Side-chain recognition in a minibinder for NHL repeat containing 4

The target was NHL repeat containing 4 from Boreoeutheria, or possibly one domain of it: MLGLEGPCWVGPGPDGGLAVSEEFGDVWLFGSACQPLGSLGVLKGHAFGNPAGVCTDVEGSVIVADEQGRRVTLFPRAREPVCLVSEGLGRPLGVACAPQGQLVVADAGDGCIKVYQYHSEPA

The starting binder had 69 residues: QYYIIVFINGKEVMRYPSSSKKLSRKEVLYLMSKVLIYIAEENGDEEFLKETLKWAEIQQKVLDARDNQ

Folding the sequences together gives this model.
């Protein structure tokens, strides 16, 4: 039985749902009616080190901070995952989306919060 | 004595005193909430402010549920 008792992170998921990070595990997605939708590890073939903070942007892409992997990865709905941040991170724990393509990352190892622009423009 | 520094586009905009460079989960949630509120207020974005407060409430409920176990 999947319990939410251990250290986990919760954030908004696509379409008004939820995303839940499991310590040293996977990121699970739930719909707006709390129905299970699967996991990013299975759906995208992705191996997390220690997934922590999660959020979803206005396009429905899920963004995950991987504390052990020291990166922040974007998981688009129908495309391959994209690494957004992979340098300068000590322990990325928190992540949140702000409007206008802003990504807030809390680095618990380096004691800082950095706000990035990540929204790409069409060519 | 340490400070938790907030950078926006590479520039420091806020700092908070801390006894440690390492942040706990509770400290991360608290400080991220403050940064998100700052962004919402700077942009005059009432909808994002409402979303931020909802996000913070959910995170606090998750923490409270864990602490009651």
């Amino acid at each position: 039985m999947l319990g939410l008792e251990g250290p986990c992170w919760v954030g908004p998921g696509p379409d008004g749902g939820l995303a839940v990070s499991e310590e040293f595990g996977d990121v699970w997605l739930f719909g707006s009616a709390c129905q299970p939708l699967g996991s990013l590890g299975v759906l995208k073939g992705h191996a997390f080190g220690n997934p922590a903070g999660v959020c979803t942007d206005v396009e429905g892409s899920v963004i995950v901070a991987d504390e052990q992997g020291r990166r922040v990865t974007l998981f688009p709905r129908a495309r391959e995952p994209v690494c957004l941040v992979s340098e300068g991170l000590g322990r990325p724990l928190g992540v949140a989306c702000a409007p206008q393509g802003q990504l807030v990352v809390a680095d618990a190892g380096d004691g800082c919060i950095k706000v990035y622009q990540y929204h790409s423009e069409p060519a | 004595q340490y400070y938790i520094i907030v950078f926006i586009n590479g520039k420091e905009v806020m700092r908070y005193p801390s006894s440690s460079k390492k942040l706990s989960r509770k400290e991360v949630l608290y400080l991220m909430s403050k940064v998100l509120i700052y962004i919402a207020e700077e942009n005059g974005d009432e909808e994002f402010l409402k979303e931020t407060l909802k996000w913070a409430e959910i995170q606090q409920k998750v923490l409270d549920a864990r602490d009651n176990q």

The site consisted mostly of β-strands. The binder's first strand paired with the target's backbone from Gly111 to Val115, while its first helix lay across a largely nonpolar face that included target Trp9, Ala96, Val104 and Ala106. Its second helix reached target Val10, Ala98 and Pro99.

All structures and effects on binding were computed predictions, not measurements. Each mutant was made from and compared with the parent, the best design up to that point, and every edit was to the binder.

1. The edit was glutamine 69 to tyrosine, at a terminal residue with no lasting target contact. Predicted affinity held steady, and the parent was kept. Tyr69 found no partner either, which probably explained the tolerance.

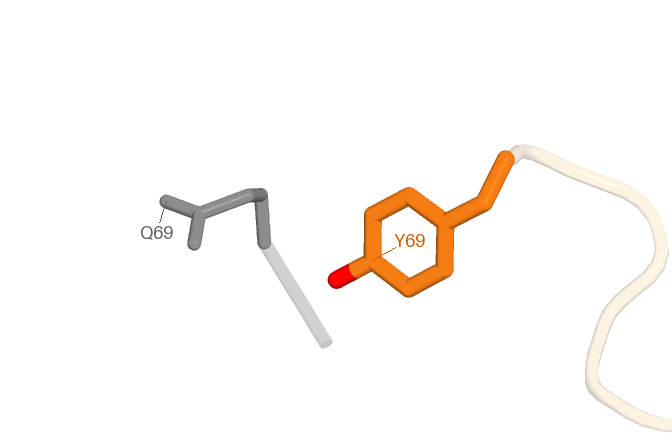
Glutamine 69 (gray, old binder overlaid on the new pose) to tyrosine (orange), with no target residue (blue in other close-ups) near enough to draw. Only one of the repeated predictions is pictured each time, with dashes for its possible hydrogen bonds; the description keeps to bonds found in a majority of the models.

2. Arginine 66 to lysine altered a second-helix residue that grazed target Gly6 and Pro7. The modelled interaction was essentially unaffected. Lys66 kept both the positive charge and the glancing contact.

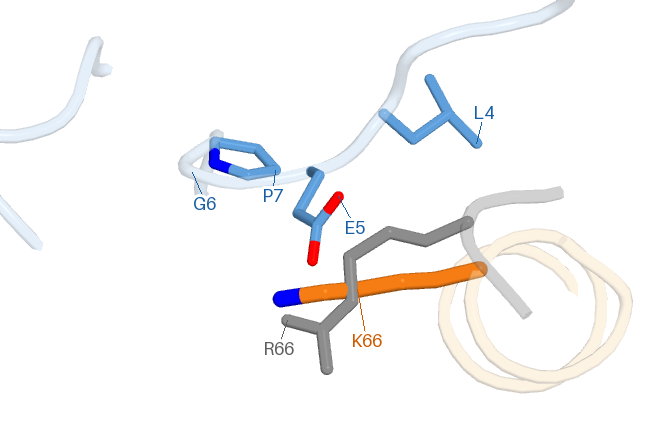
Arginine 66 to lysine, beside target Leu4, Glu5, Gly6 and Pro7.

3. This mutant combined isoleucine 5 to leucine, lysine 21 to asparagine and methionine 32 to leucine. Ile5 had made backbone hydrogen bonds to target Gly111 and Ile113, and Lys21 to Gly111, while Met32 covered target Gly94, Val95, Ala96 and Ala106. The edits yielded a binder predicted to match the parent. Leu32 traded target Ala96 for Val104, and several backbone bonds disappeared, perhaps offset by new packing elsewhere.

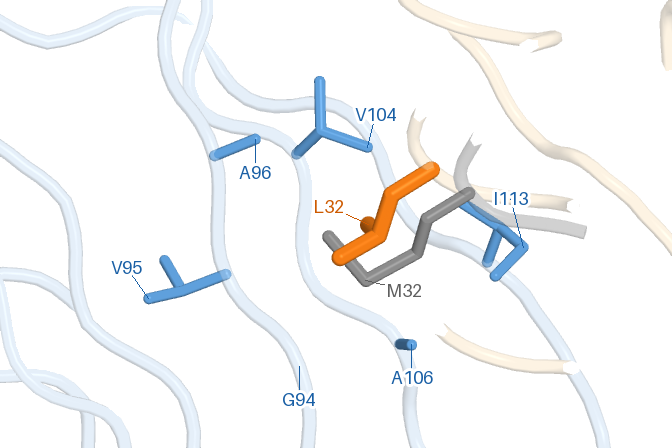
Methionine 32 to leucine, among target Gly94, Val95, Ala96, Val104 and Ala106.

4. Leucine 23 to lysine changed a loop residue that rested against target Ala108 and bonded to its backbone. In the model, the edit left the binder worse at binding. Lys23 still touched Ala108 but lost the bond, and binder Val28 slipped off target Leu93 and Ala106. A charged side chain probably suited this nonpolar spot poorly.

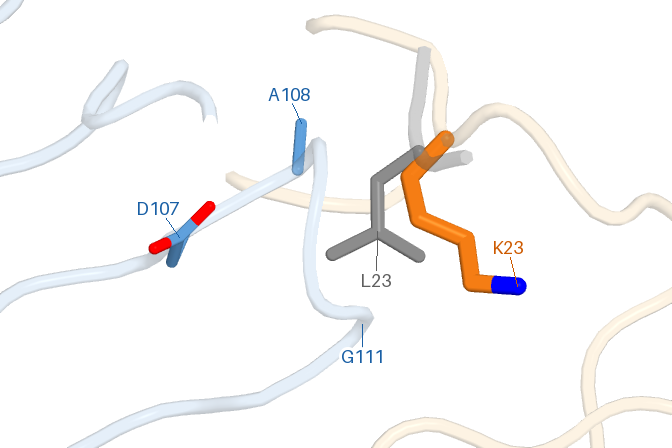
Leucine 23 to lysine, near target Asp107, Ala108 and Gly111.

5. The first helix received arginine 25 to glutamate, valine 28 to phenylalanine and leucine 36 to tryptophan. On the target, Arg25 had touched Pro7 and Trp9; Val28 had touched Trp9, Leu93 and Ala106; and Leu36 had touched Ala96 and Val104. Computed binding strength shrank sharply. Both aromatic rings reached more target residues, but Glu25 lost Pro7 and the binder's loop lost backbone bonds. Crowding, charge reversal or both may have been responsible.

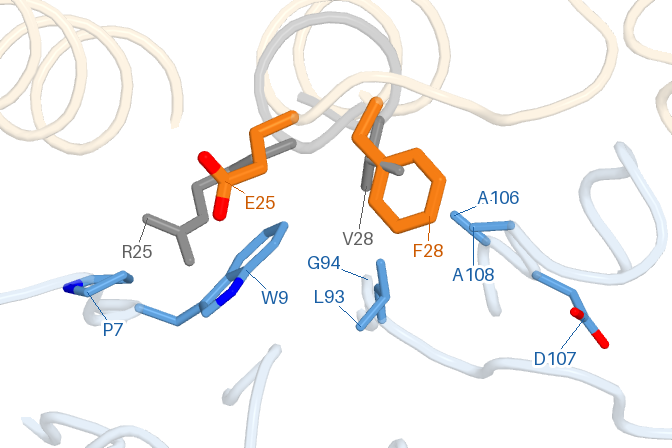
Valine 28 to phenylalanine and arginine 25 to glutamate, with target Pro7, Trp9, Leu93 and Ala106.

6. The edits were isoleucine 8 to tyrosine, arginine 25 to tryptophan and glutamine 69 to tyrosine. Ile8 had lain against target Val115 and Arg25 against target Pro7 and Trp9, while Gln69 was free. Predicted affinity fell. Tyr8 kept its contact, but Trp25 held nothing steadily. Since Tyr69 alone had been neutral, the cost probably arose at position 8 or 25.

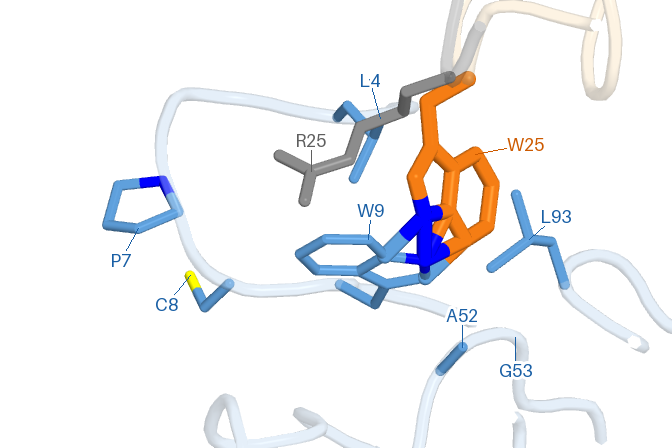
Arginine 25 to tryptophan, near target Pro7, Cys8 and Trp9.

7. Isoleucine 4 to serine came with glutamine 59 to valine and arginine 66 to serine. Ile4 had touched target Gly111, Gln59 had hydrogen-bonded to the backbone of target Val10, and Arg66 had brushed target Gly6 and Pro7. The modelled interaction suffered. Ser4 only skimmed Gly111, and the other two lost contact. Valine's inability to form a side-chain hydrogen bond was one plausible cause.

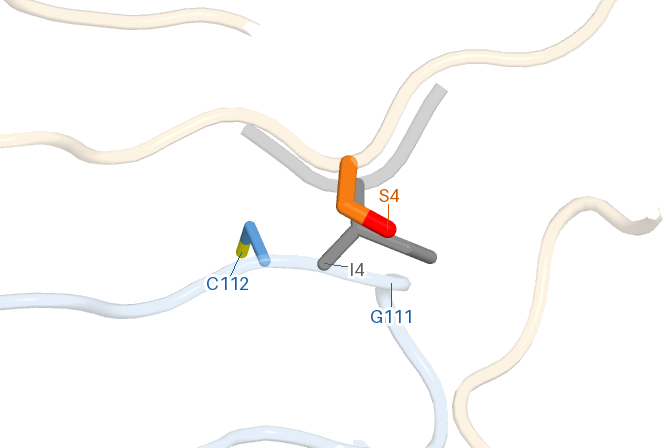
Isoleucine 4 to serine, beside target Gly111 and Cys112.

8. This mutant carried valine 6 to methionine, leucine 31 to methionine and phenylalanine 48 to glutamate. Val6 had pressed on target Ile113, which Leu31 scarcely reached, and Phe48 had covered target Ala98 and Pro99. The edits yielded a much looser predicted binder. Met31 settled against Ile113 as Met6 drew back, and Glu48 retained only Pro99. A carboxylate on a nonpolar patch was probably costly, though its effect was not isolated.

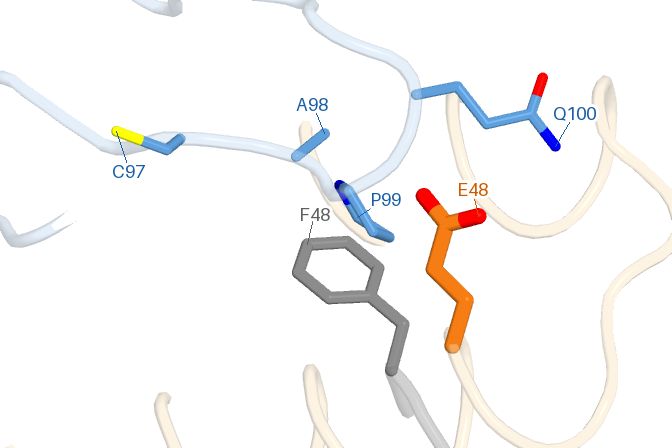
Phenylalanine 48 to glutamate, by target Cys97, Ala98, Pro99 and Gln100.

9. The edits were isoleucine 4 to valine, isoleucine 5 to arginine and lysine 22 to glutamate. Ile4 had touched target Gly111, Ile5 had paired with target Gly111 and Ile113, and Lys22 had grazed target Ala108. In the model, the binder emerged better at binding, and it became the parent. Val4 added target Cys112, Arg5 preserved the backbone pairing, and Glu22 formed a salt bridge with target Arg91 while touching Gly109. The new charge pair was a likely contributor, but the three edits were not separated.

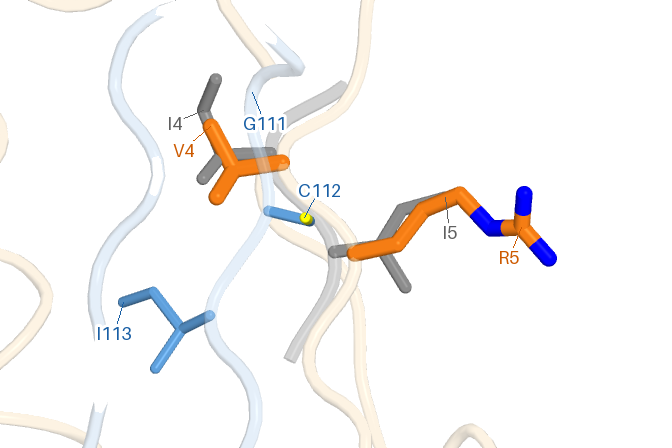
Isoleucine 5 to arginine and isoleucine 4 to valine, along target Gly111, Cys112 and Ile113.

10. Arginine 66 to methionine replaced a side chain that now lay against target Pro7. Predicted affinity stayed level. Met66 made the same contact, which apparently needed no charge.

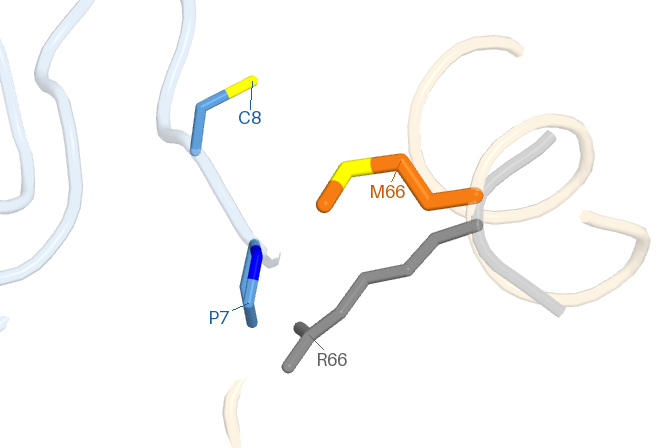
Arginine 66 to methionine, beside target Pro7 and Cys8.

11. Leucine 23 to tyrosine altered a residue that touched target Ala108 and Gly111 and bonded through its backbone to target Arg91 and Ala108. The computed interaction weakened. Tyr23 kept the packing but lost both bonds, and neighbouring Glu22 left target Gly109. The larger ring may have displaced the loop.

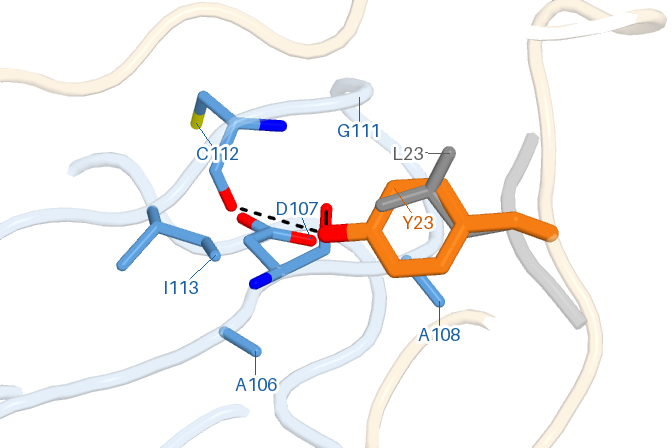
Leucine 23 to tyrosine, among target Ala106, Ala108, Gly111 and Ile113.

12. Alanine 56 to serine changed a second-helix residue with no stable target contact. It yielded a tighter predicted binder and was carried forward. Ser56 also stayed off the target, so direct contact did not explain the gain. Elsewhere, binder Arg25, Met32 and Trp55 picked up target Glu23, Val104 and Val10, respectively, possibly through a small shift of the helices.

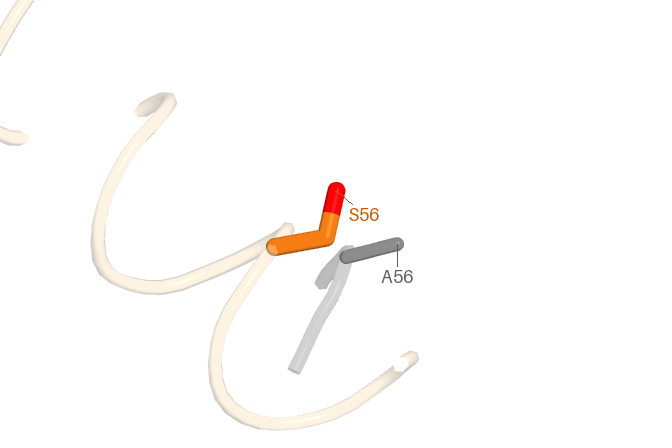
Alanine 56 to serine, with no target residue close enough to draw.

13. Valine 4 to isoleucine accompanied leucine 23 to phenylalanine and phenylalanine 48 to leucine. Val4 had touched target Gly111 and Cys112, Leu23 target Ala108 and Gly111, and Phe48 target Cys97 through Pro99. In the model, the edits left the binder far worse at binding. Phe23 kept its backbone bond and spread over more of the target, while Ile4 lost Gly111 and Leu48 lost Cys97. Too much bulk at 23 or too little at 48 could have contributed.

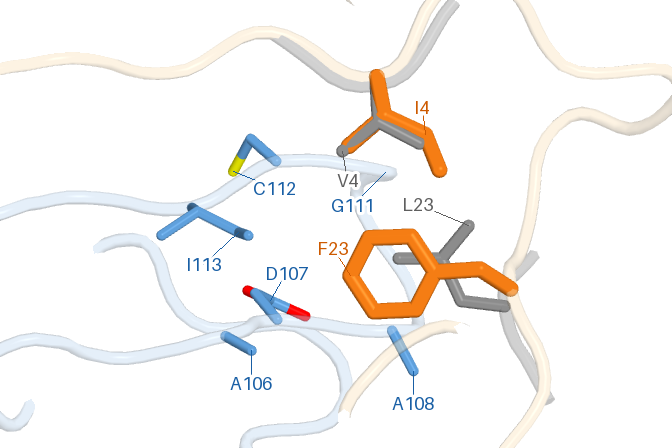
Leucine 23 to phenylalanine and valine 4 to isoleucine, with target Ala106, Ala108, Gly111 and Cys112.

14. Arginine 66 to leucine removed a side chain that, in this parent, bonded to the backbone of target Gly6 and Pro7 and formed a salt bridge with target Glu23. Predicted binding strength persisted. Leu66 merely rested on Pro7, suggesting that those polar contacts had brought little net benefit, as often happens where water competes for them.

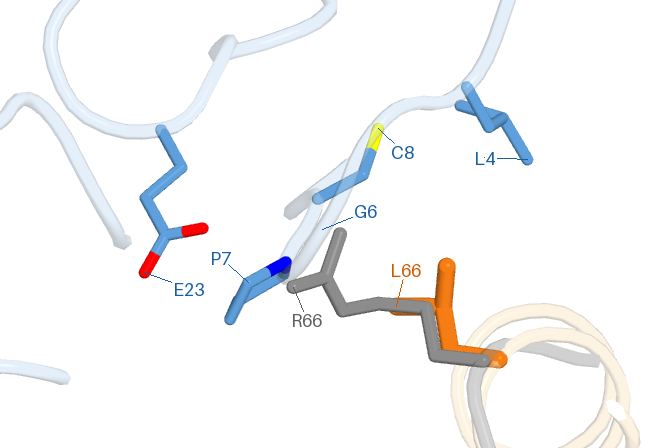
Arginine 66 to leucine, near target Gly6, Pro7 and Glu23.

15. The edits were asparagine 9 to threonine, lysine 21 to isoleucine and arginine 25 to valine. Asn9 had paired with the backbone of target Val115, Lys21 had skimmed target Ala108 through Gly111, and Arg25 had engaged target Cys8, Trp9 and Glu23. Predicted affinity dropped. Thr9 kept the pairing and Ile21 gained a backbone bond to Gly111, but Val25 retained only Trp9. Losing arginine's reach and salt bridge was the likeliest explanation.

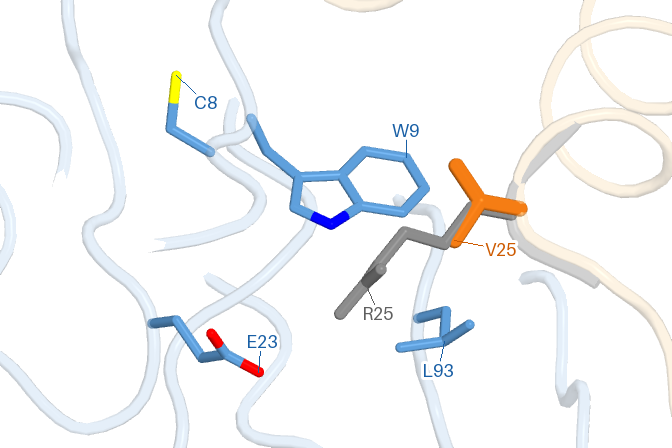
Arginine 25 to valine, with target Cys8, Trp9, Glu23 and Leu93.

16. Tyrosine 3 to phenylalanine removed a hydroxyl from a strand residue in faint contact with target Gly111. The modelled interaction was about the same. Phe3 remained just as peripheral, so the hydroxyl seemed dispensable.

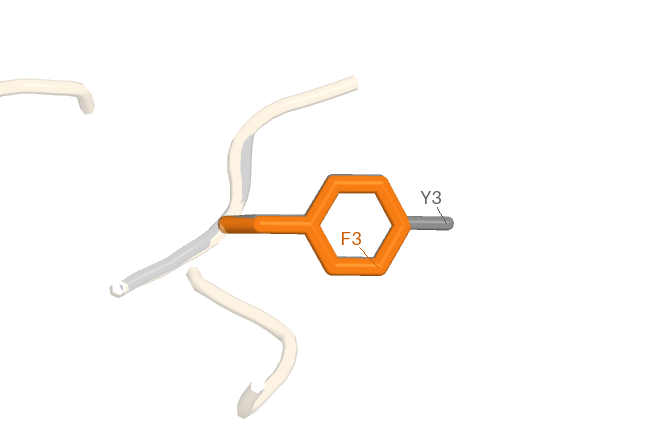
Tyrosine 3 to phenylalanine, with no target residue near enough to show.

17. This mutant joined arginine 5 to tryptophan, tryptophan 55 to valine and glutamine 59 to valine. Arg5 had paired with target Gly111 and Ile113, and Trp55 had covered target Val10, Gly11, Pro12 and Leu18. Gln59 had touched target Trp9 and bonded to the backbone of Cys8 and Val10. The result was a far looser predicted binder. Trp5 maintained the pairing, but neither valine held the target, which suggested that the second helix had lost much of its grip.

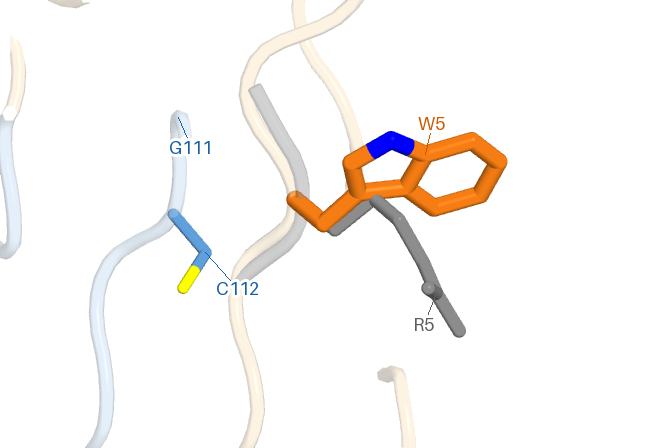
Arginine 5 to tryptophan, beside target Gly111 and Cys112.

18. Lysine 21 to arginine came with leucine 36 to alanine and valine 62 to alanine. Lys21 had brushed target Ala108 through Gly111, Leu36 had sat on target Ala96 and Val104, and Val62 on target Val10. In the model, the mutant bound less well. Arg21 stayed marginal and both alanines fell short of the target, so lost nonpolar packing was the probable cause.

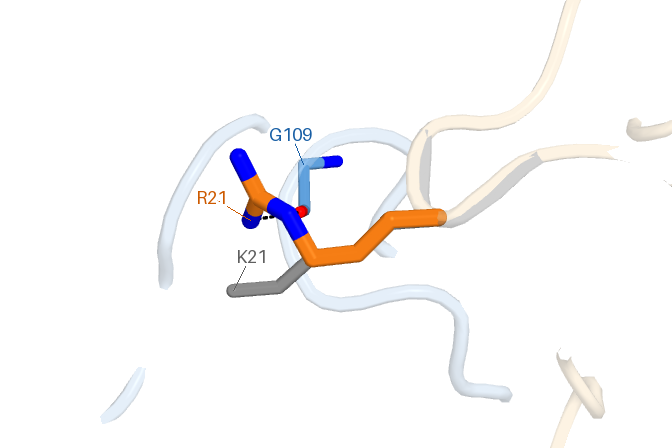
Lysine 21 to arginine, near target Gly109.

19. Leucine 31 to tyrosine changed a first-helix residue that only just reached target Ile113. Predicted binding strength grew, and the edit was kept. Tyr31 lay against Ile113, and binder Val28 gained target Ala108, although binder Val4 and Met32 shed some contacts. The broad ring probably covered the isoleucine more fully than leucine had.

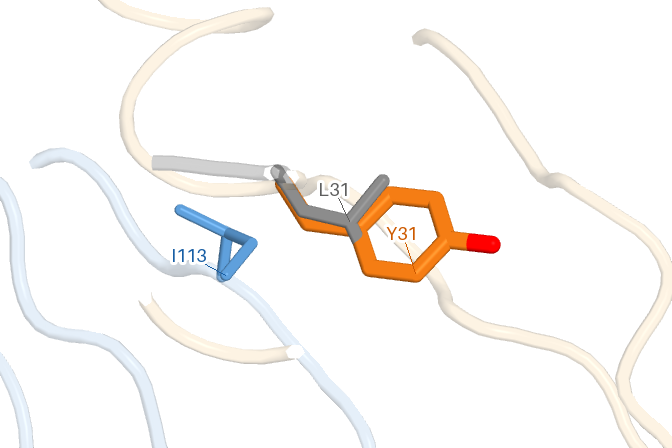
Leucine 31 to tyrosine, beside target Ile113.

Mutant 19 was the best design overall and was predicted to bind far better than the start. It carried Val4, Arg5, Glu22, Tyr31 and Ser56: QYYVRVFINGKEVMRYPSSSKELSRKEVLYYMSKVLIYIAEENGDEEFLKETLKWSEIQQKVLDARDNQ

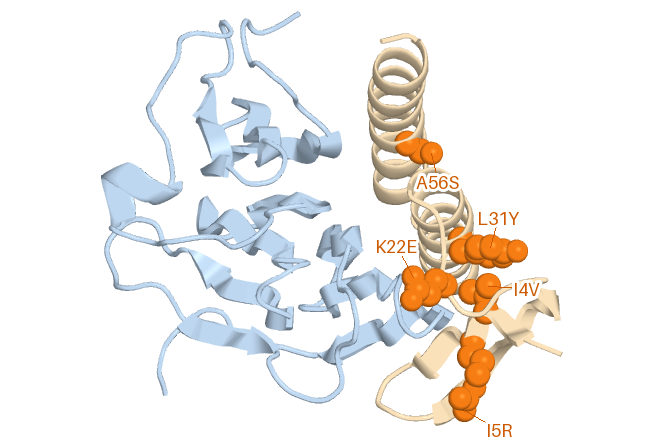
The final complex, with the target pale blue, the binder pale orange and side chains that differ from the start as orange spheres.

The predictions favored a binder that paired a strand with target Gly111 through Val115 and covered the adjoining face with closely fitting side chains. Binder positions 5, 7 and 9 supplied the backbone bonds, which survived very different side chains at 5. Binder Val6, Phe7, Ile8, Val28, Met32, Val35, Leu36 and Ile39 provided nonpolar packing. Aromatic rings suited position 31 over target Ile113, position 48 over target Ala98 and Pro99, and position 55 over target Val10 through Pro12. At the margins, the favored designs set Glu22 against target Arg91, Arg25 against target Trp9 and Glu23, and Gln59 against the target backbone. Serine was preferred to alanine at 56, apparently indirectly, while positions 3, 66 and 69 tolerated the edits tried singly.

The predictions disfavored replacing binder Leu23 with a charged or aromatic residue. On the less certain evidence of combined edits, they also disfavored giving up Arg25 or Phe48, shortening Leu36, Trp55, Gln59 or Val62, and forcing large rings into positions 28 and 36. Side chains that matched the local shape and charge appeared to serve better than those that simply touched more of the target.